# Reading a minibinder's interface with shikimate kinase

Our target is shikimate kinase from the Microgenomates group.

Target sequence: MNIVLIGMRGAGKTTVAKLLSKKLQKEVLETDDFIAKKAGMTIAEIVLMKGWDYFRDVETEVIADISKKDNVIISCGGGVVIRPKNIDLLKQNGKIFWLQVSVATLLNRIGHDQNRPSLTGKPQKEDMEETLKKRYTLYKNASNVSIDTEKLTKKEVAQKIIDSLWK

Starting minibinder: MSAEEEHERILRNGASFVSEELEEYEAMGYAIPSDDEGLKLVLAEFPILAKMFKPEELLEAVRKERARRRRERAAQ

In silico complex, binder last:
């Protein structure tokens, strides 16, 4: 059975995947790396030259191939949930974990990154709530297990995933 | 497809890419004060956009796409 990680950028998927790989002695497969390799160009280049539909088609092909593997950790791009077929494929031999973070936690993590420009405005409450609701609904419906990471270390998140595998 | 038509297609793809990145920022809680400031953020992270498009041209395409997405959300 595969361990599948989904969630927004900044949720800690890559770090948690590395911790799980160490603990469980399982390989980590980053779907975006396979997409870029299959297309022969970066994710941004794929979208610019071929469009989102083409990117999603390549993503689905990569998911179809990777989901047939066994005993791997699959770290997915943030948009993997847009196509229900991707989720159906991943669930055939995998358990999907949503690494859930709050808006406040994401802002705090980004605010400590000195390499990113600072924004001066505050988000409009209505726009922020609508964007979050759309994203959360997609992740919630796609996942088998939701892990609220707000007050957990990456090690504690990894341990919660391991504990859930034995149920 | 003519060279002009191909350029317009790639420009629309670029506008869609920038708009998606800005929605990621909004989902993370960033306020995007204007499409111009938003584009500056995305250009800093993805310099290929500045290589492929004049900033003024991309900004106009981004404004159109962002307005379209806002109208689409309001209709739901």
């Amino acid at each position: 059975m595969n361990i599948v990680l989904i969630g927004m950028r900044g949720a800690g998927k890559t770090t948690v995947a590395k911790l799980l790989s160490k603990k469980l002695q399982k390989e980590v497969l980053e779907t975006d790396d396979f997409i870029a390799k299959k297309a022969g160009m970066t994710i941004a280049e794929i979208v610019l030259m071929k469009g989102w539909d083409y990117f999603r088609d390549v993503e689905t092909e990569v998911i179809a191939d990777i989901s047939k593997k066994d005993n791997v950790i699959i770290s997915c791009g943030g948009g993997v949930v847009i196509r229900p077929k991707n989720i159906d494929l991943l669930k055939q031999n995998g358990k999907i974990f949503w690494l859930q973070v709050s808006v406040a936690t994401l802002l705090n993590r980004i605010g400590h990154d000195q390499n990113r420009p600072s924004l001066t405005g505050k988000p409009q409450k209505e726009d922020m709530e609508e964007t979050l609701k759309k994203r959360y609904t997609l992740y919630k419906n796609a996942s088998n297990v939701s892990i609220d990471t707000e007050k957990l270390t990456k090690k504690e998140v990894a341990q919660k995933i391991i504990d859930s595998l034995w149920k | 497809m003519s060279a002009e038509e191909e350029h317009e297609r790639i420009l629309r793809n670029g506008a869609s890419f920038v708009s998606e990145e800005l929605e990621e920022y909004e989902a993370m809680g960033y306020a995007i004060p204007s499409d111009d400031e938003g584009l500056k953020l995305v250009l800093a992270e993805f310099p290929i956009l500045a290589k492929m498009f004049k900033p003024e041209e991309l900004l106009e395409a981004v404004r159109k796409e962002r307005a379209r997405r806002r109208r689409e959300r309001a209709a739901q």

Every structure and change in binding we discuss comes from prediction, not from the bench.

## 1. N13→R/A31→K

For this variant, predicted binding strength shrinks sharply. In the starting design, our first template, the binder's N13 sits in helix 1, resting against target L48 and hydrogen-bonding to its backbone. Binder A31, in a loop, lies against target P123. With long, positive side chains at both positions, no reliable complex emerges, and we cannot tell which is responsible. We keep the template.

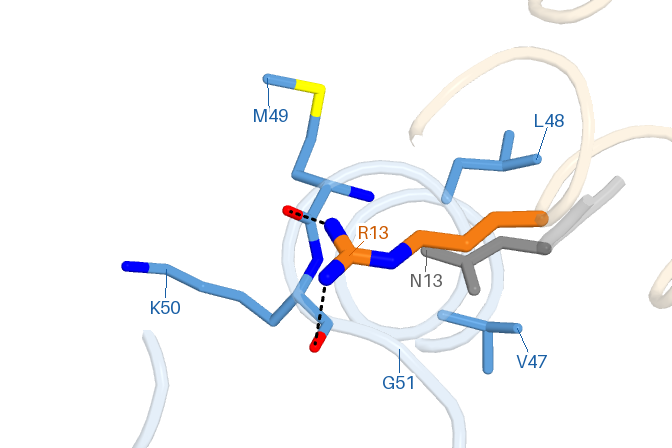
N13→R near target V47, L48 and M49, with the old side chain gray, the new one orange and the target's residues blue. Each close-up shows one of several predicted models, with close polar atoms joined by dashes; the text goes by what most predictions agree on, which may be fewer bonds.

## 2. E26→I/E45→R

The computed verdict on this pair is favorable. In helix 1, E26 only grazes target M128, whereas isoleucine packs against it, a natural hydrophobic match. In helix 2, E45→R trades a salt bridge with target R116 for a like charge near target R9, which hardly looks helpful. Elsewhere, binder P33 and M52 gain contact with target R116 and M49, respectively, and binder R66 pairs with target D127. We cannot divide the credit, but this becomes the template.

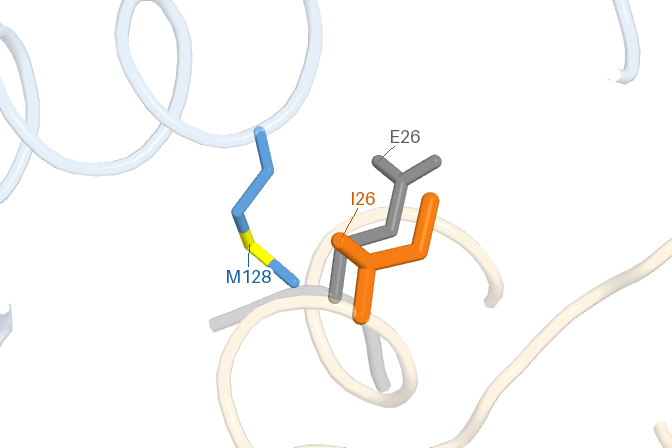
E26→I beside target M128, with the old binder overlaid on the new pose.

## 3. G29→Q/L49→T

Here the model predicts severely impaired binding, with no convincing pose. Binder G29 is a loop residue just brushing target L106, while binder L49, in helix 3, packs against target L48. Glutamine may restrict the loop, or threonine may be too polar for that greasy contact. We carry neither forward.

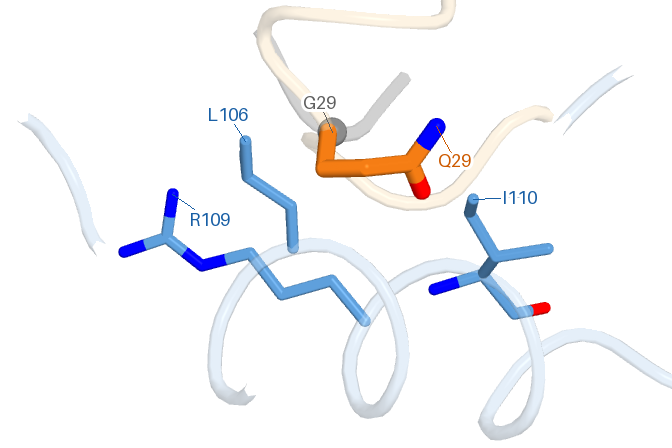
G29→Q near target L106, R109 and I110.

## 4. N13→H/E23→R

Once these two are in the sequence, expected affinity is far lower. In the template, N13 hydrogen-bonds to the backbone of target V47 and L48, and E23, also in helix 1, forms a salt bridge with target R135. The variant has no dependable pose. Histidine may not fit the asparagine's site, and arginine would face a like charge, so either could be the cause. The template stays.

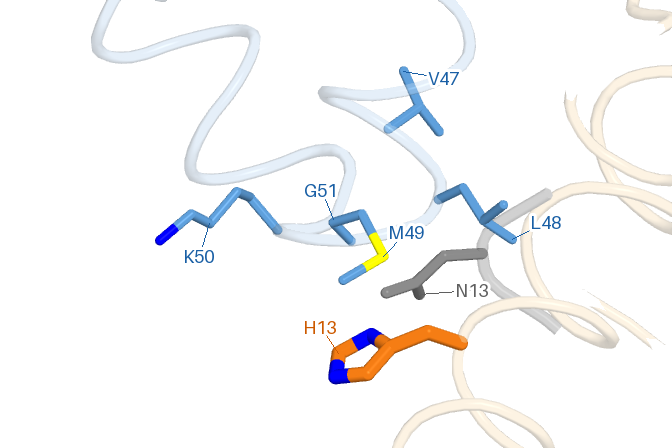
N13→H near target V47, L48 and M49.

## 5. A31→V/L49→V

With two valines, modelled binding strength grows. Binder A31 skims target D113, R116 and Q124, while the larger valine settles against D113. Binder V49 keeps the contact with target L48, and binder F17 now reaches L48 too, although the P33 contact and R66 salt bridge disappear. Valine is shaped like threonine, hinting that polarity, rather than size, would be the difficulty at 49. We adopt both replacements.

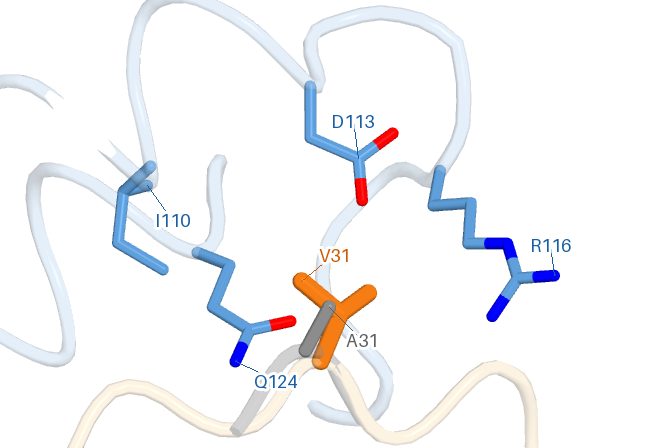
A31→V among target I110, D113, R116 and Q124.

## 6. F46→Y

For this single replacement, the predicted effect on binding is favorable. Both rings pack against target A44 from the loop after binder helix 2. The added hydroxyl has no evident partner on the target, and the new salt bridge appears elsewhere, between binder R70 and target D127. The local contacts don't explain the gain, but Y46 joins the template.

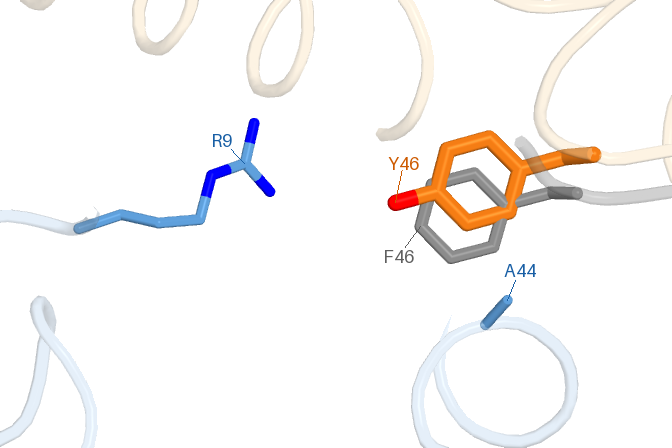
F46→Y near target A44 and R9.

## 7. E20→M/E23→D

The model's answer here is impaired binding. Binder E20, in helix 1, does two jobs, lying against target W52 and forming a salt bridge with target R135. Methionine does only the first. D23 packs on target T131, which E23 merely grazed, and binder R70 and R73 gain contact with target K122 and E130, respectively. The missing salt bridge plausibly outweighs these additions. We keep both glutamates.

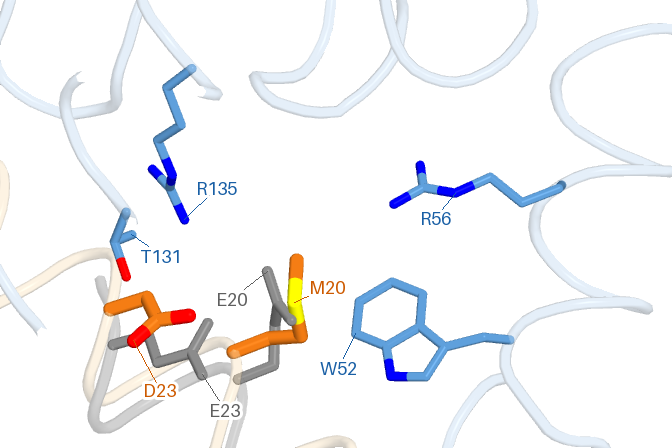
E20→M/E23→D near target W52, T131 and R135.

## 8. A27→F/Y30→V

With these replacements in place, predicted affinity is higher. Look at position 27 in helix 1, where alanine scarcely reaches the target. Phenylalanine nestles among target M8, I110, M128, T131, L132 and R135, and its backbone hydrogen-bonds to target R109. Binder E23 also engages target M128 and R135, while the R70 salt bridge goes. In the loop, Y30 only brushed target Q124, and valine makes no lasting contact. Filling that largely hydrophobic pocket is the likelier explanation, though the replacements come together. This is our new template.

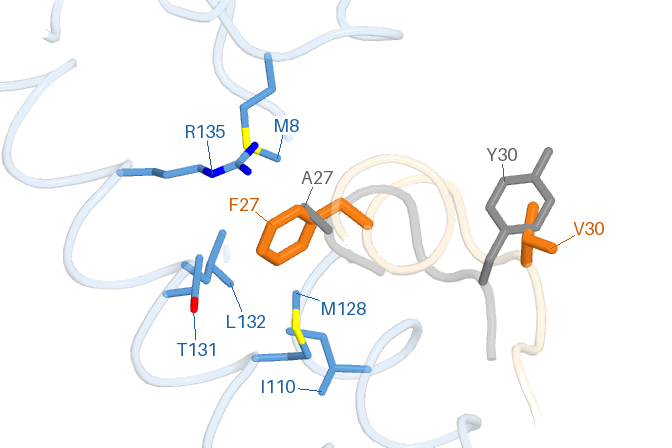
A27→F/Y30→V with target M8, I110, M128, T131, L132 and R135.

## 9. I32→W

For the tryptophan variant, computed binding strength shrinks dramatically. This binder loop position hardly meets the target either way: isoleucine brushes D113, and tryptophan brushes Q124. But binder F27 loses target I110 and its hydrogen bond to target R109, and binder E23 loses target M128. The bulky ring probably disturbs how the end of helix 1 sits. We retain isoleucine.

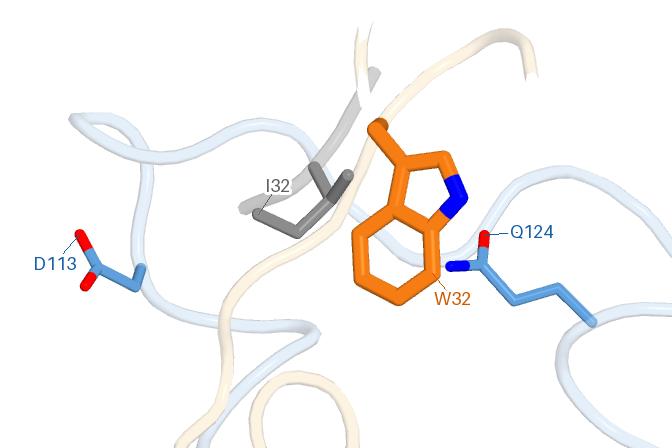
I32→W near target D113 and Q124.

## 10. E20→I/V49→L

The predicted call on this pair is strongly unfavorable, and no trustworthy complex forms. Isoleucine cannot reproduce binder E20's salt bridge with target R135, and its branched shape may sit poorly against target W52. Leucine at binder position 49 packed against target L48 in earlier templates, so suspicion falls on position 20, without proof. The template is unchanged.

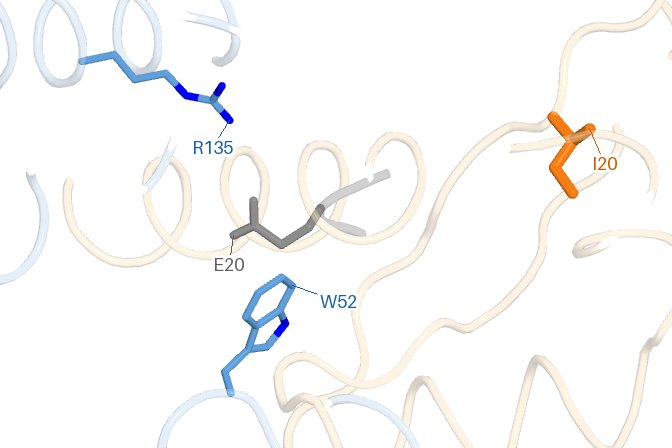
E20→I near target W52 and R135, with the variant overlaid on the earlier design's pose.

## 11. F27→M

The model returns weaker binding. Methionine keeps target M8 and L132 and the backbone hydrogen bond to R109, but gives up I110, M128, T131 and R135. Binder E23 also loses its salt bridge with target R135. Because only one residue changes, we can infer that hydrophobicity alone is not enough, and that this pocket favors the broad ring. F27 stays.

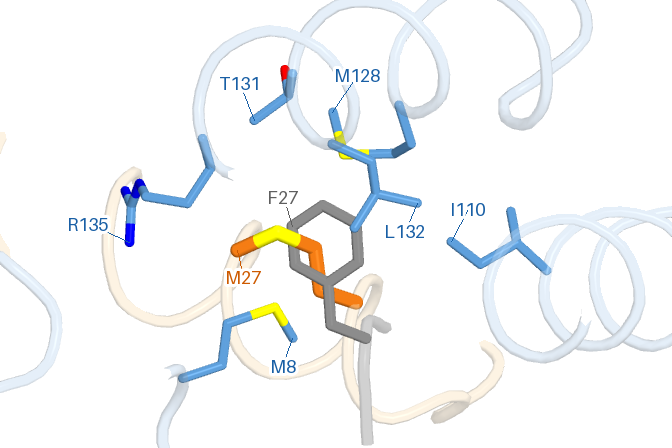
F27→M among target M8, I110, M128, T131, L132 and R135.

## 12. P33→S/A74→R

Once these are introduced, expected affinity falls steeply. At binder loop position 33, proline and serine both just skim the region around target R116. In helix 4, arginine puts a positive charge near target K122, which alanine only grazed. Binder E23 and F27 lose the same contacts as with I32→W. A loosened loop, charge repulsion or both may be at work. We take neither replacement.

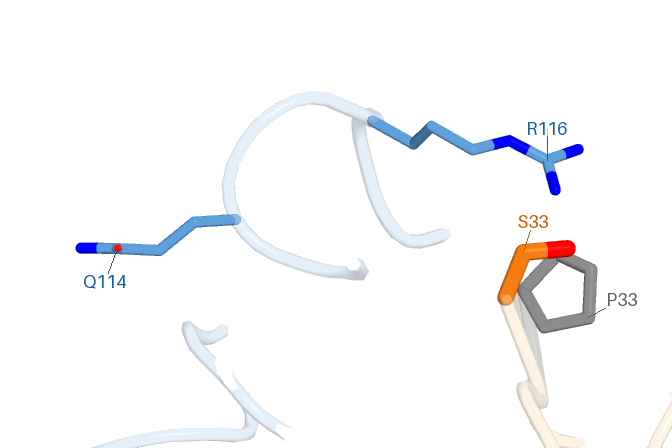
P33→S near target Q114 and R116.

## 13. N13→Y/F17→Y

For the double tyrosine variant, predicted binding strength collapses, leaving no credible pose. In the template's helix 1, N13 hydrogen-bonds to the backbone of target L48, and F17 lies against target A44, V47 and L48. A ring at 13 may crowd that backbone, while a hydroxyl at 17 may be buried without a partner. The template stands.

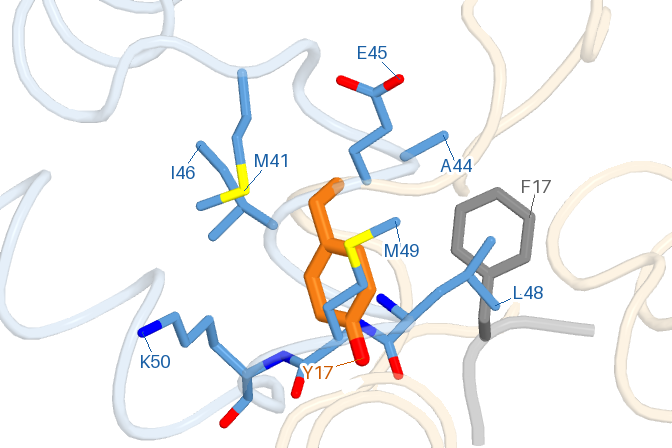
F17→Y near target A44, E45 and L48, with the variant overlaid on the earlier design's pose.

## 14. M52→A

The computed assessment is strongly unfavorable, again without a reliable complex. Binder M52, in helix 3, helps enclose target L48. Alanine is presumably too short to do so, and may also loosen the binder's own packing. We keep methionine.

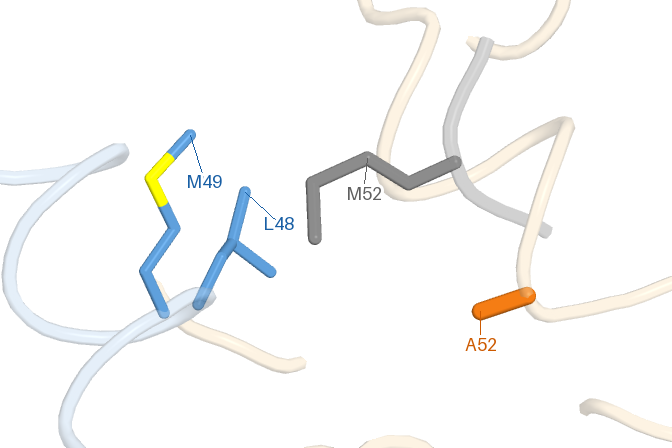
M52→A near target L48 and M49, with the variant overlaid on the earlier design's pose.

## 15. I26→F

The model predicts greatly impaired binding and finds no convincing pose. In the template, binder I26 packs against target M128. Phenylalanine is hydrophobic too, so the likely problem is its size and shape. We keep isoleucine.

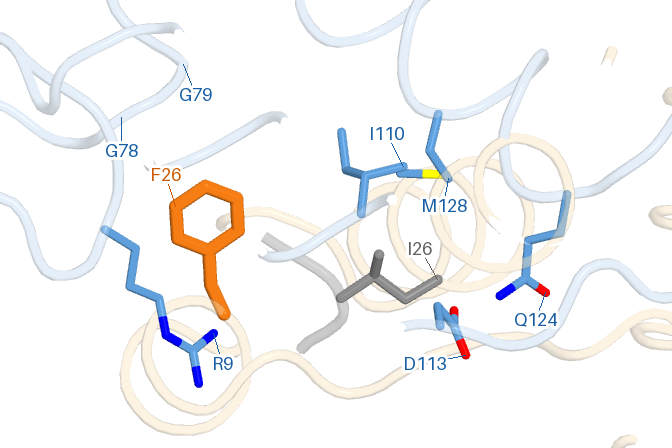
I26→F near target I110, Q124 and M128, with the variant overlaid on the earlier design's pose.

## What this target wants

The best design is variant 8, carrying E26→I/A27→F/Y30→V/A31→V/E45→R/F46→Y/L49→V. It has a confidently modelled interface and is predicted to bind far better than the starting design.

Final minibinder: MSAEEEHERILRNGASFVSEELEEYIFMGVVIPSDDEGLKLVLARYPIVAKMFKPEELLEAVRKERARRRRERAAQ

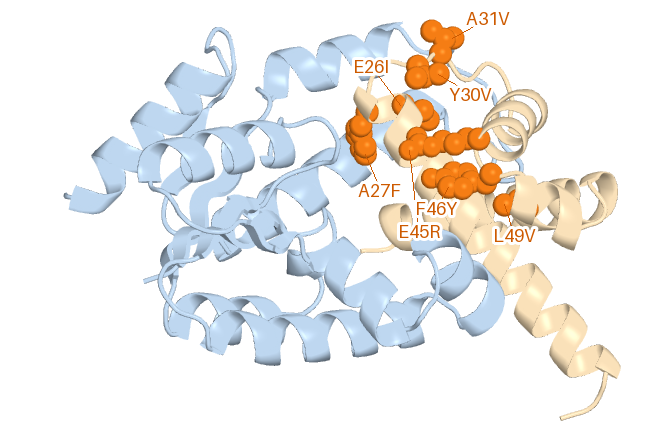
The final complex, with the target pale blue, the binder pale orange and side chains that differ from the start as orange spheres.

The predictions favor two hydrophobic anchors. At one, binder F17, I48, V49, M52 and F53 surround target L48, with binder Y46 against nearby target A44 and binder N13 hydrogen-bonding to the target backbone. At the other, an aromatic ring at binder position 27 fills the pocket lined by target M8, I110, M128 and L132, beside a compact aliphatic residue at 26.

They also favor acidic partners for the target's arginines: binder E20, E23 and E24 for R135, and binder E21 for R9.

The clearest things to avoid, by prediction, are shortening binder M52, swapping the ring at 27 for methionine, and adding aromatic bulk at 26 or 32. Paired replacements suggest, less firmly, keeping asparagine at 13, glutamate at 20 and 23, a nonpolar side chain at 49, and the loop's glycine and proline at 29 and 33.